How does a small protein grip a surface that is part oily and part charged? The target, a trafficking protein particle complex subunit from flowering plants (Mesangiospermae), presents a helical face where nonpolar side chains lie beside acids and amides. A binder must cover the former without leaving the latter short of polar partners.

The target sequence: MASTACFIIVSRNDIPIYEAEVGSAVKEEAAHQHQFILHAALDIVQDLAWTTSAMFLKAVDRFNDLVVSVYVTAGHTRLMLLHDSRNEDGIKSFFQEVHELYIKILLNPLYLPGSRITSSHFDTKVRALARKYL

The starting minibinder, 91 residues long: SSDDFDDDDDDDDDDDDDNPLYDFLKTLFNMFAKKNGSDPWFSLKPTPEELEDLEKKFDDALKKHPGLSPSQREFVKEIFRRIIRRLRRRL

In silico complex, binder last:
């Protein structure tokens, strides 16, 4: 299991709609650094989107021993993970299954796309998927 | 780091947070989260005037944090520049 895993979902307008620290060794003082690194990586994600049709971008940015991995949906929502995991297949499976959870949120007619995800059920499932795959 | 410790004193009950980089990033986070301290600062939709104010506050805060190394200063400047560029695209 990765020591560091900070997961965010960012709308097409660059607004964060979900955040979770899901690593095994969470340090509260590092959380602000994680958010800055993840949001700064959005420039690189935008540049890469012009050069590839791939949804999964396994290493868009690095900071010391941490890697930023991104999964871009058809609607330009970015699922982003800052991590030290060595299991690329696990990271990809994590993104794919979180994407399926996110699609279920979108199918709820009471959910306004681009708004924050406040479902405790979603949060619990994301954290369980992180334990399973990261 | 200038935060090396070679003396014990009586204010050590939670003073192991003398990492200047994390302290500065915490200060910066609070600048963006002024309306709601628990929300991520990237949730803001600033006006152009608010962006100019944030840039000024960043410059002032960076001057007030003497413990940052030159490489740490360049790191936070680059991060800030990229974030402001993204926020401007929301306008």
């Amino acid at each position: 299991m990765a020591s560091t895993a900070c997961f965010i979902i960012v709308s097409r307008n660059d607004i964060p709609i979900y955040e979770a620290e899901v690593g095994s060794a969470v340090k509260e003082e590092a959380a602000h650094q994680h958010q800055f690194i993840l949001h700064a990586a959005l420039d690189i994600v935008q540049d890469l989107a012009w050069t590839t049709s791939a949804m999964f971008l396994k290493a868009v940015d690095r900071f010391n021993d941490l890697v930023v991995s991104v999964y871009v949906t058809a609607g330009h929502t970015r699922l982003m993970l800052l991590h030290d995991s060595r299991n690329e297949d696990g990271i990809k499976s994590f993104f794919q299954e979180v994407h399926e959870l996110y699609i279920k949120i979108l199918l709820n007619p009471l959910y306004l796309p681009g708004s924050r995800i406040t479902s405790s059920h979603f949060d619990t499932k994301v954290r369980a998927l992180a334990r399973k795959y990261l | 780091s200038s935060d090396d410790f070679d003396d014990d004193d009586d204010d050590d009950d939670d003073d192991d947070d003398d990492n200047p980089l994390y302290d500065f990033l915490k200060t910066l986070f609070n600048m963006f989260a002024k309306k709601n301290g628990s929300d991520p600062w990237f949730s803001l939709k600033p006006t152009p005037e608010e962006l100019e104010d944030l840039e000024k506050k960043f410059d002032d805060a960076l001057k007030k944090h003497p413990g940052l190394s030159p490489s740490q200063r360049e790191f936070v400047k680059e991060i800030f520049r990229r974030i402001i560029r993204r926020l401007r695209r929301r306008l």

All structures here are models, and computation, not measurement, decides whether a change helps, harms or preserves binding. Each step mutates the binder and is compared with the baseline, the best design so far.

What does K26L do in the binder's first helix? Predicted affinity decreases. K26 lies against target H32, and with leucine there the complex cannot be placed reliably. This polar spot may prefer a long, flexible side chain to a branched hydrocarbon.

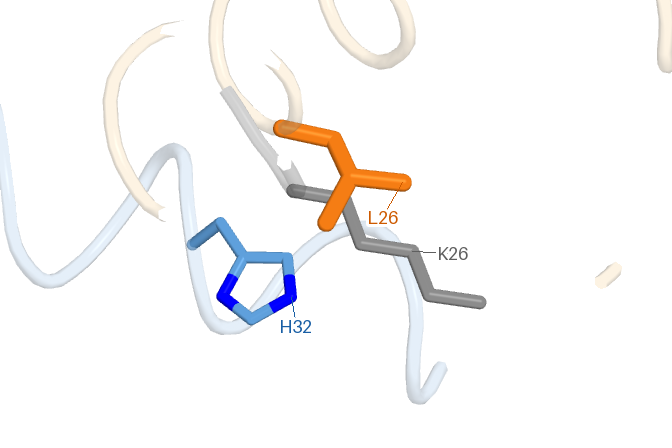
K26L beside target H32, with the old side chain gray, the new one orange and target residues blue. Here and below, any dashes link polar atoms that lie close in one sampled model; the text goes by what most predictions agree on, which may be fewer bonds.

How do K26V, F29Y and K45M fare together? The variant is a poorer predicted binder. K26 and F29 both rest on target H32, while loop residue K45 has no lasting partner. The new pose is uncertain, and although losing K26 again is suspicious, no one mutation can be blamed.

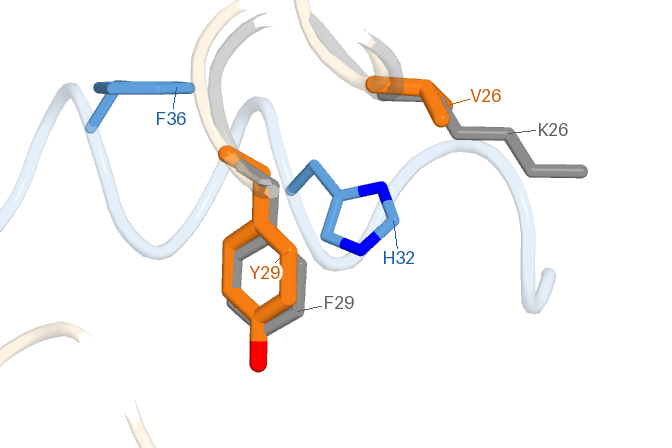
F29Y and K26V near target H32 and F36.

What if K26L comes with F42T and R82V? This is inferior by the score, with no dependable pose. In the baseline, loop residue F42 covers target P16, Q35 and H39, and R82 in the third helix forms a salt bridge with target D61, which valine cannot do. Since K26L suffices for a loss, the cost of the others is unknown.

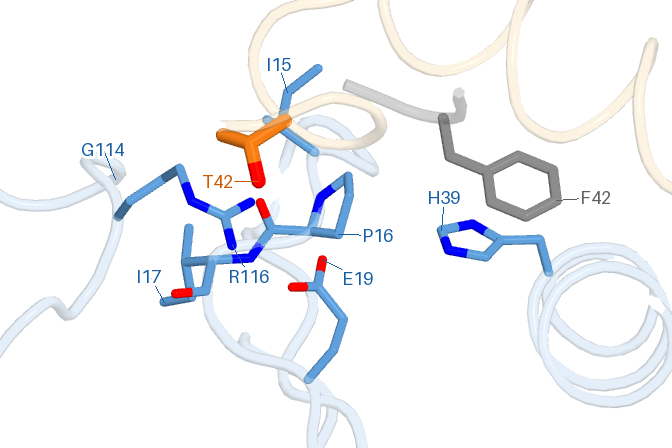
F42T overlaid on the baseline pose, near target P16 and H39.

What follows from L25Q, F42L and R82E? Predicted affinity decreases, and the docking is unclear. Glutamine brings polarity to where L25 meets target Q33 and F36, leucine removes the loop's phenyl ring, and glutamate reverses the charge facing target D61. Any of these could contribute.

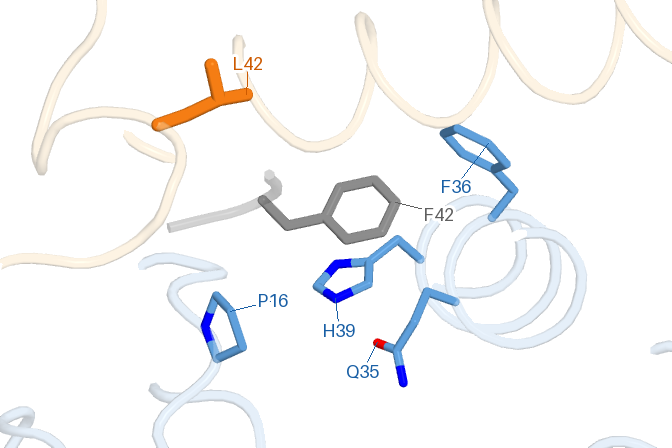
F42L overlaid on the baseline pose, near target P16, Q35, F36 and H39.

Where do L28F, F29L and I83P lead? They give a poorer predicted binder with no trustworthy pose. The baseline sets L28 on target F36, F29 on H32, and I83 on H39 and A40. Proline lacks the backbone hydrogen a helix needs, so distortion of the third helix is one plausible cause.

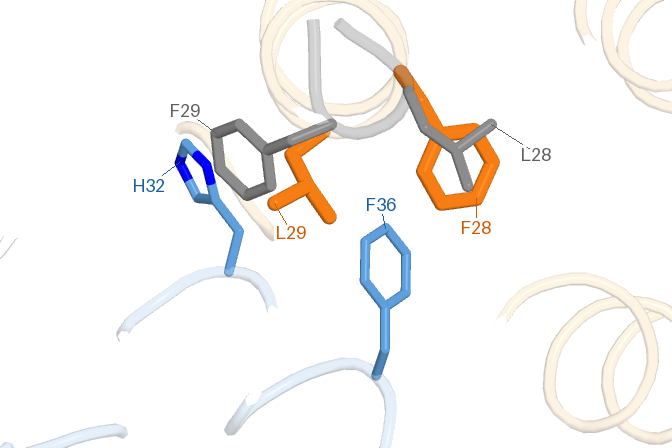
F29L and L28F overlaid on the baseline pose, near target H32 and F36.

And L21I with I79V and R86E? The combination is inferior by the score, and its placement is doubtful. L21 only grazes target Q33, whereas I79 sits on target F36 and A40, and R86 pairs with target D14 and D43. A glutamate between those acids should be repelled, though the shorter valine may also matter.

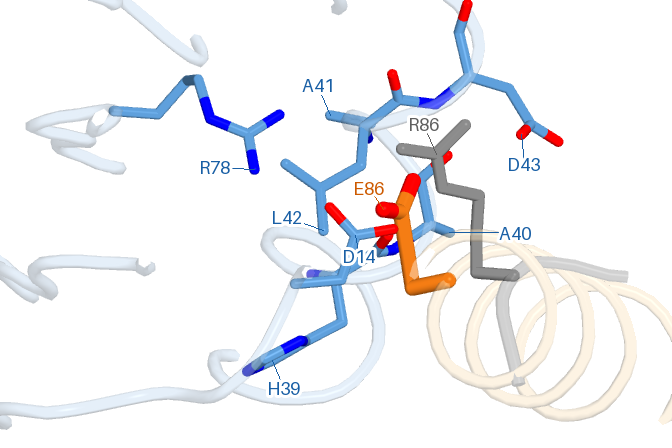
R86E overlaid on the baseline pose, near target D14, L42 and D43.

What comes of R90K, at the end of the third helix? It makes a better predicted binder and becomes the baseline. Arginine leans on target D14 and hydrogen-bonds to its backbone; lysine forms a salt bridge with D14 and bonds to the backbone of target N13. Binder R89 also gains a salt bridge with target D47. Improved charge pairing seems to outweigh some packing lost by binder F42 and I83.

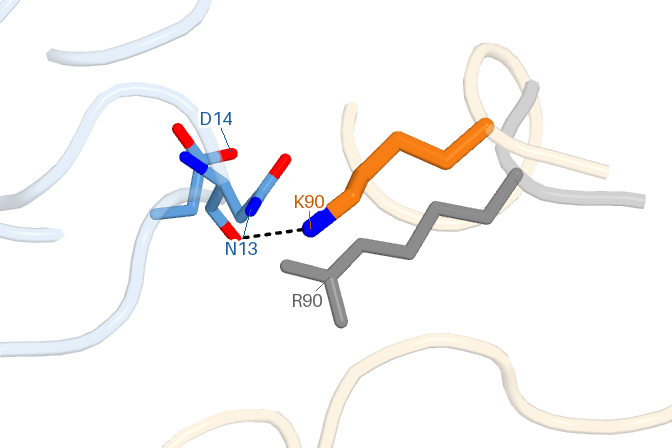
R90K beside target N13 and D14.

How do F29N, W41L and R89H compare? Predicted affinity decreases sharply, and no clear pose emerges. In the baseline, F29 touches target H32 and F36, loop residue W41 spans target P16, Q35, F36 and H39, and R89 pairs with target D43 and D47. The mutations remove two large rings and trade a positive charge for a mostly neutral histidine, so the causes cannot be separated.

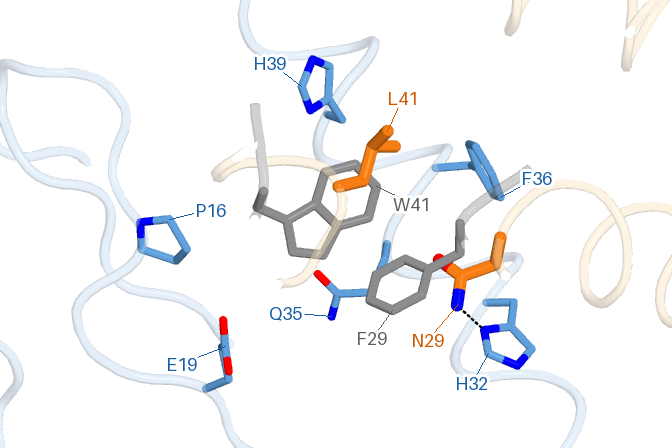
W41L and F29N near target P16, H32, Q35, F36 and H39.

What about E52A in the second helix? The result is a poorer predicted binder. Neither residue holds a steady contact with the target, yet binder R86 loses its salt bridge to target D43, and R89 its packing there. The effect appears indirect, by a route the contacts do not reveal.

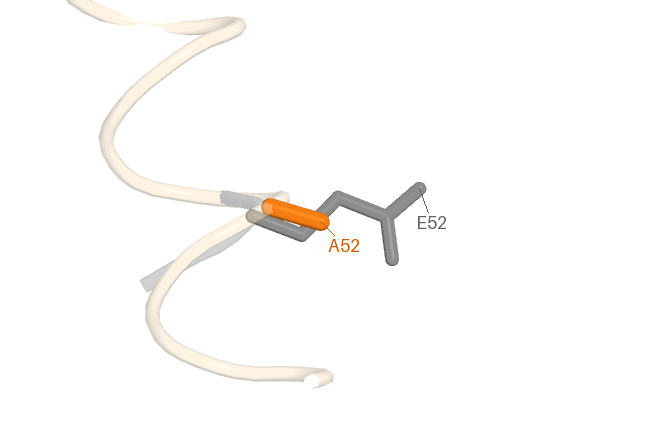
E52A, with no target residue close enough to draw.

What happens with L25F and S43G? Predicted affinity increases, and both enter the baseline. Phenylalanine keeps leucine's contacts with target Q33 and F36 and also reaches H32, while loop position 43 goes from no steady contact to brushing target I15. The broader ring is an appealing explanation, but this step alone cannot assign credit.

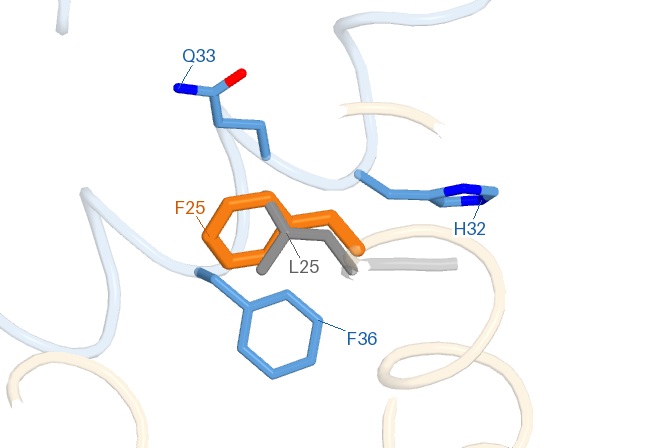
L25F against target H32, Q33 and F36.

What do F25W and P40A bring? The score is essentially level, so the baseline stays. Tryptophan covers the same target H32, Q33 and F36 and adds a hydrogen bond to Q33, while loop position 40 stays clear of the target. Unless the mutations offset each other, either aromatic ring serves.

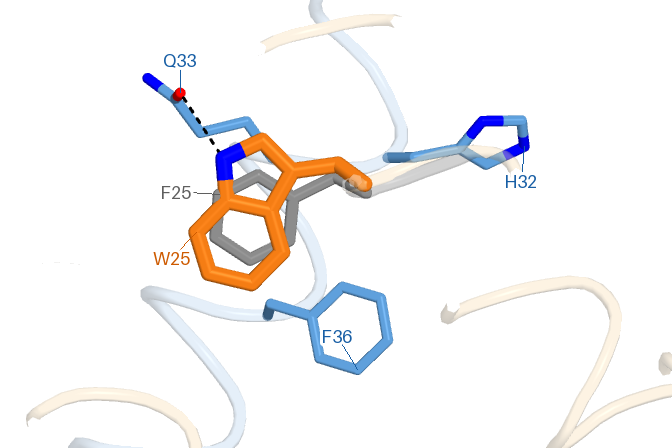
F25W against target H32, Q33 and F36.

What does F25L do by itself? It yields a much poorer predicted binder. Leucine still meets target Q33 and F36 but falls short of H32. Because G43 remains, this isolates position 25 and suggests that the ring's reach across this patch drives the earlier gain.

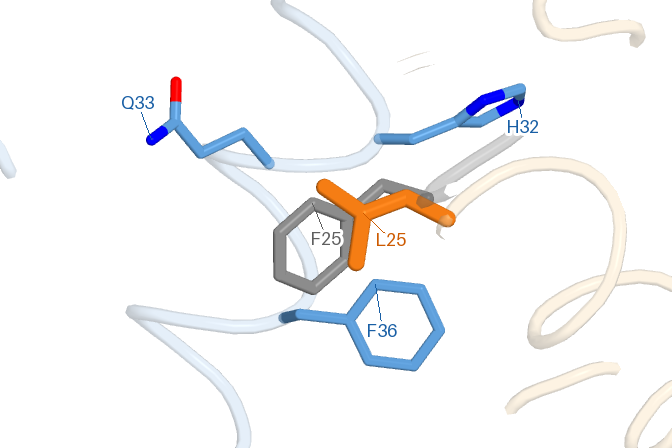
F25L against target H32, Q33 and F36.

How does F25T fare alongside P40E? The pair is far inferior by the score. Threonine, like leucine, keeps target Q33 and F36 and loses H32, while the new glutamate just skims target I15. This fits a need for an aromatic residue at 25, though P40E may share the blame.

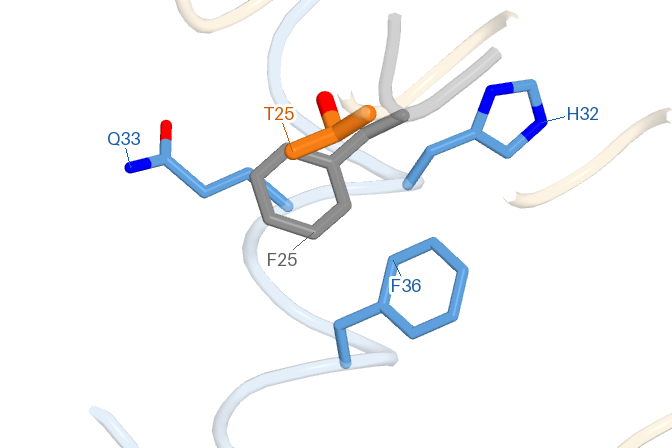
F25T against target H32, Q33 and F36.

What results from S2Y, F42S and F75M? The variant is superior by the score, and all three are carried forward. Position 2 stays off the target. Serine gives up F42's contacts with target Q35 and H39 and merely grazes I15, and methionine keeps target F63 but loses I37. Meanwhile binder R82 settles onto target D43 and I44, and R89 hydrogen-bonds to target Q46. The third helix may sit better, but the responsible mutation is unknown.

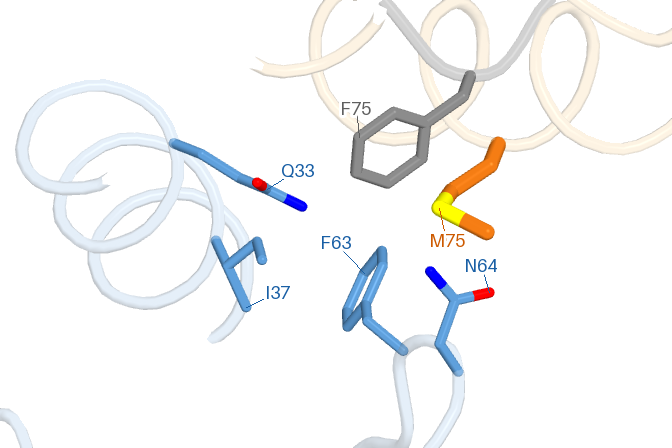
F75M near target I37 and F63.

What is the effect of L28E, I83V and R85H? Predicted affinity decreases steeply, leaving the pose unresolved. L28 and I83 both touch target F36, I83 also covers A40, and R85 forms a salt bridge with target D43. A charge against a phenyl ring, thinner packing and a weakened ion pair are all plausible penalties.

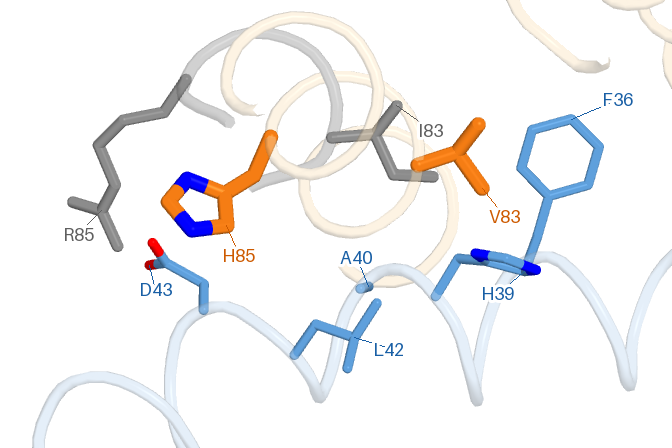
I83V and R85H overlaid on the baseline pose, near target F36, A40 and D43.

What does P40D do in the loop? It gives a much poorer predicted binder. Proline has no steady partner, and aspartate only brushes target R116, despite their opposite charges. Binder W41 loses target P16, and R82 its packing on target D43. Since alanine appears tolerated and glutamate also features in a large loss, an acid here may unsettle the loop.

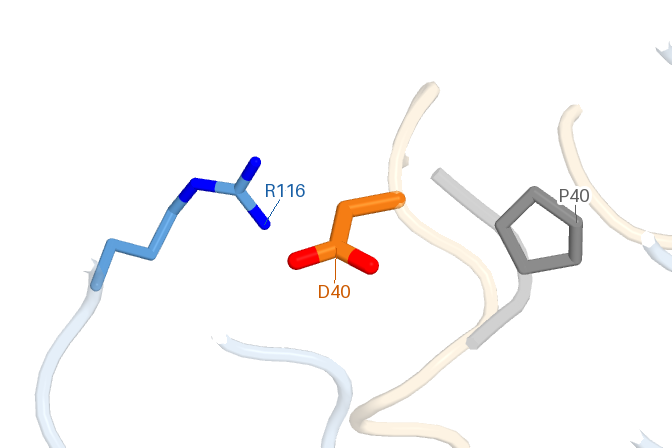
P40D near target R116.

How does I79M turn out? Predicted affinity decreases greatly, and the complex has no reliable pose. I79 nestles among target F36, A40 and F63. Methionine is also nonpolar but longer and more flexible, so this spot probably selects for shape as well as oiliness.

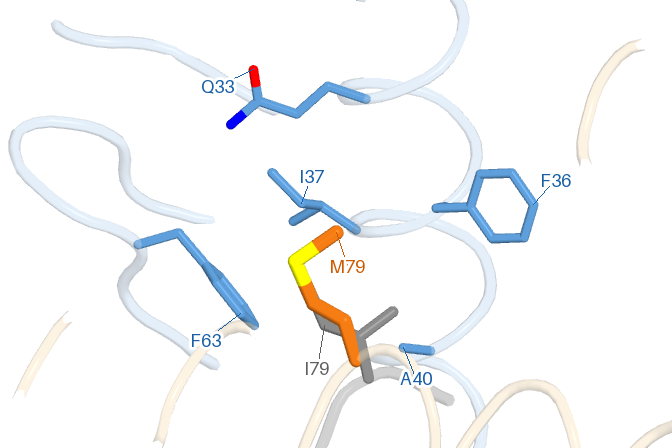
I79M overlaid on the baseline pose, near target F36, A40 and F63.

What about F29H, S42P and M75F? Predicted affinity is about unchanged, and the baseline is kept. Histidine still rests on target H32, proline picks up target P16 and H39, and phenylalanine regains target I37 alongside F63. However, binder W41 loses target Q35, and R82 slips off target D43 and I44. Gains and losses may cancel.

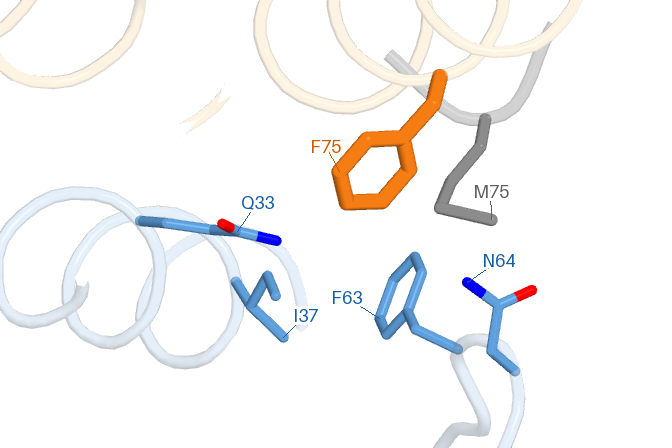
M75F near target I37 and F63.

Where do L28A and R82S leave the design? It is far inferior by the score, with uncertain docking. L28 touches target F36, while R82 lies along target A40, D43 and I44 and pairs with D61. The short replacements are unlikely to reach as far, though their separate costs are unknown.

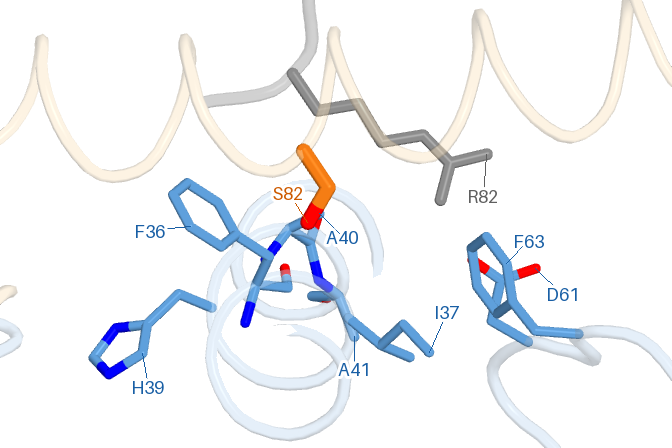
R82S overlaid on the baseline pose, near target A40 and D61.

The best design overall carries S2Y, L25F, F42S, S43G, F75M and R90K. It is a far better predicted binder than the start, with a confidently modelled interface.

Its sequence: SYDDFDDDDDDDDDDDDDNPLYDFFKTLFNMFAKKNGSDPWSGLKPTPEELEDLEKKFDDALKKHPGLSPSQREMVKEIFRRIIRRLRRKL

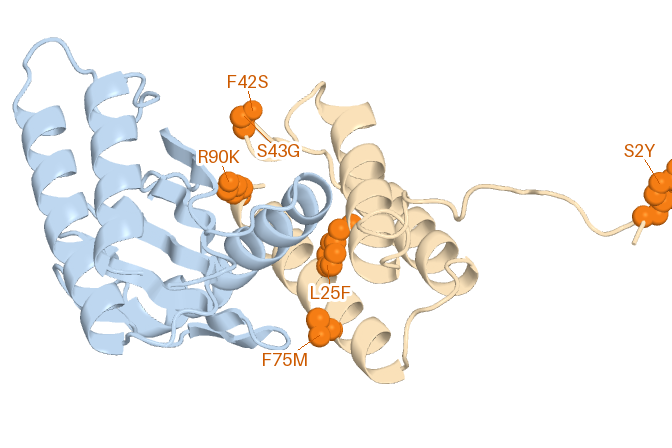
The final complex, with the target pale blue, the binder pale orange and side chains that differ from the start as orange spheres.

The predictions favor a nonpolar cover for target F36, supplied by binder F25, L28, F32, W41, I79 and I83. The clearest preferences are an aromatic ring at 25, reaching target H32, and isoleucine over methionine at 79. Lysine at 26, also beside H32, is favored over leucine.

Around that cover, they favor positive side chains facing the target's acids: binder R82 at D61, R85 and R89 at D43, and R86 and K90 at D14. Only position 90 is tested alone, so the case for the arginines rests on contacts and combined mutations. Positions 29, 42 and 75 appear more accommodating.

The models argue against a small side chain at 25, an acid at 40, and removing or reversing those positive charges. They also caution against assuming that a residue outside the interface, such as binder E52, is free to change.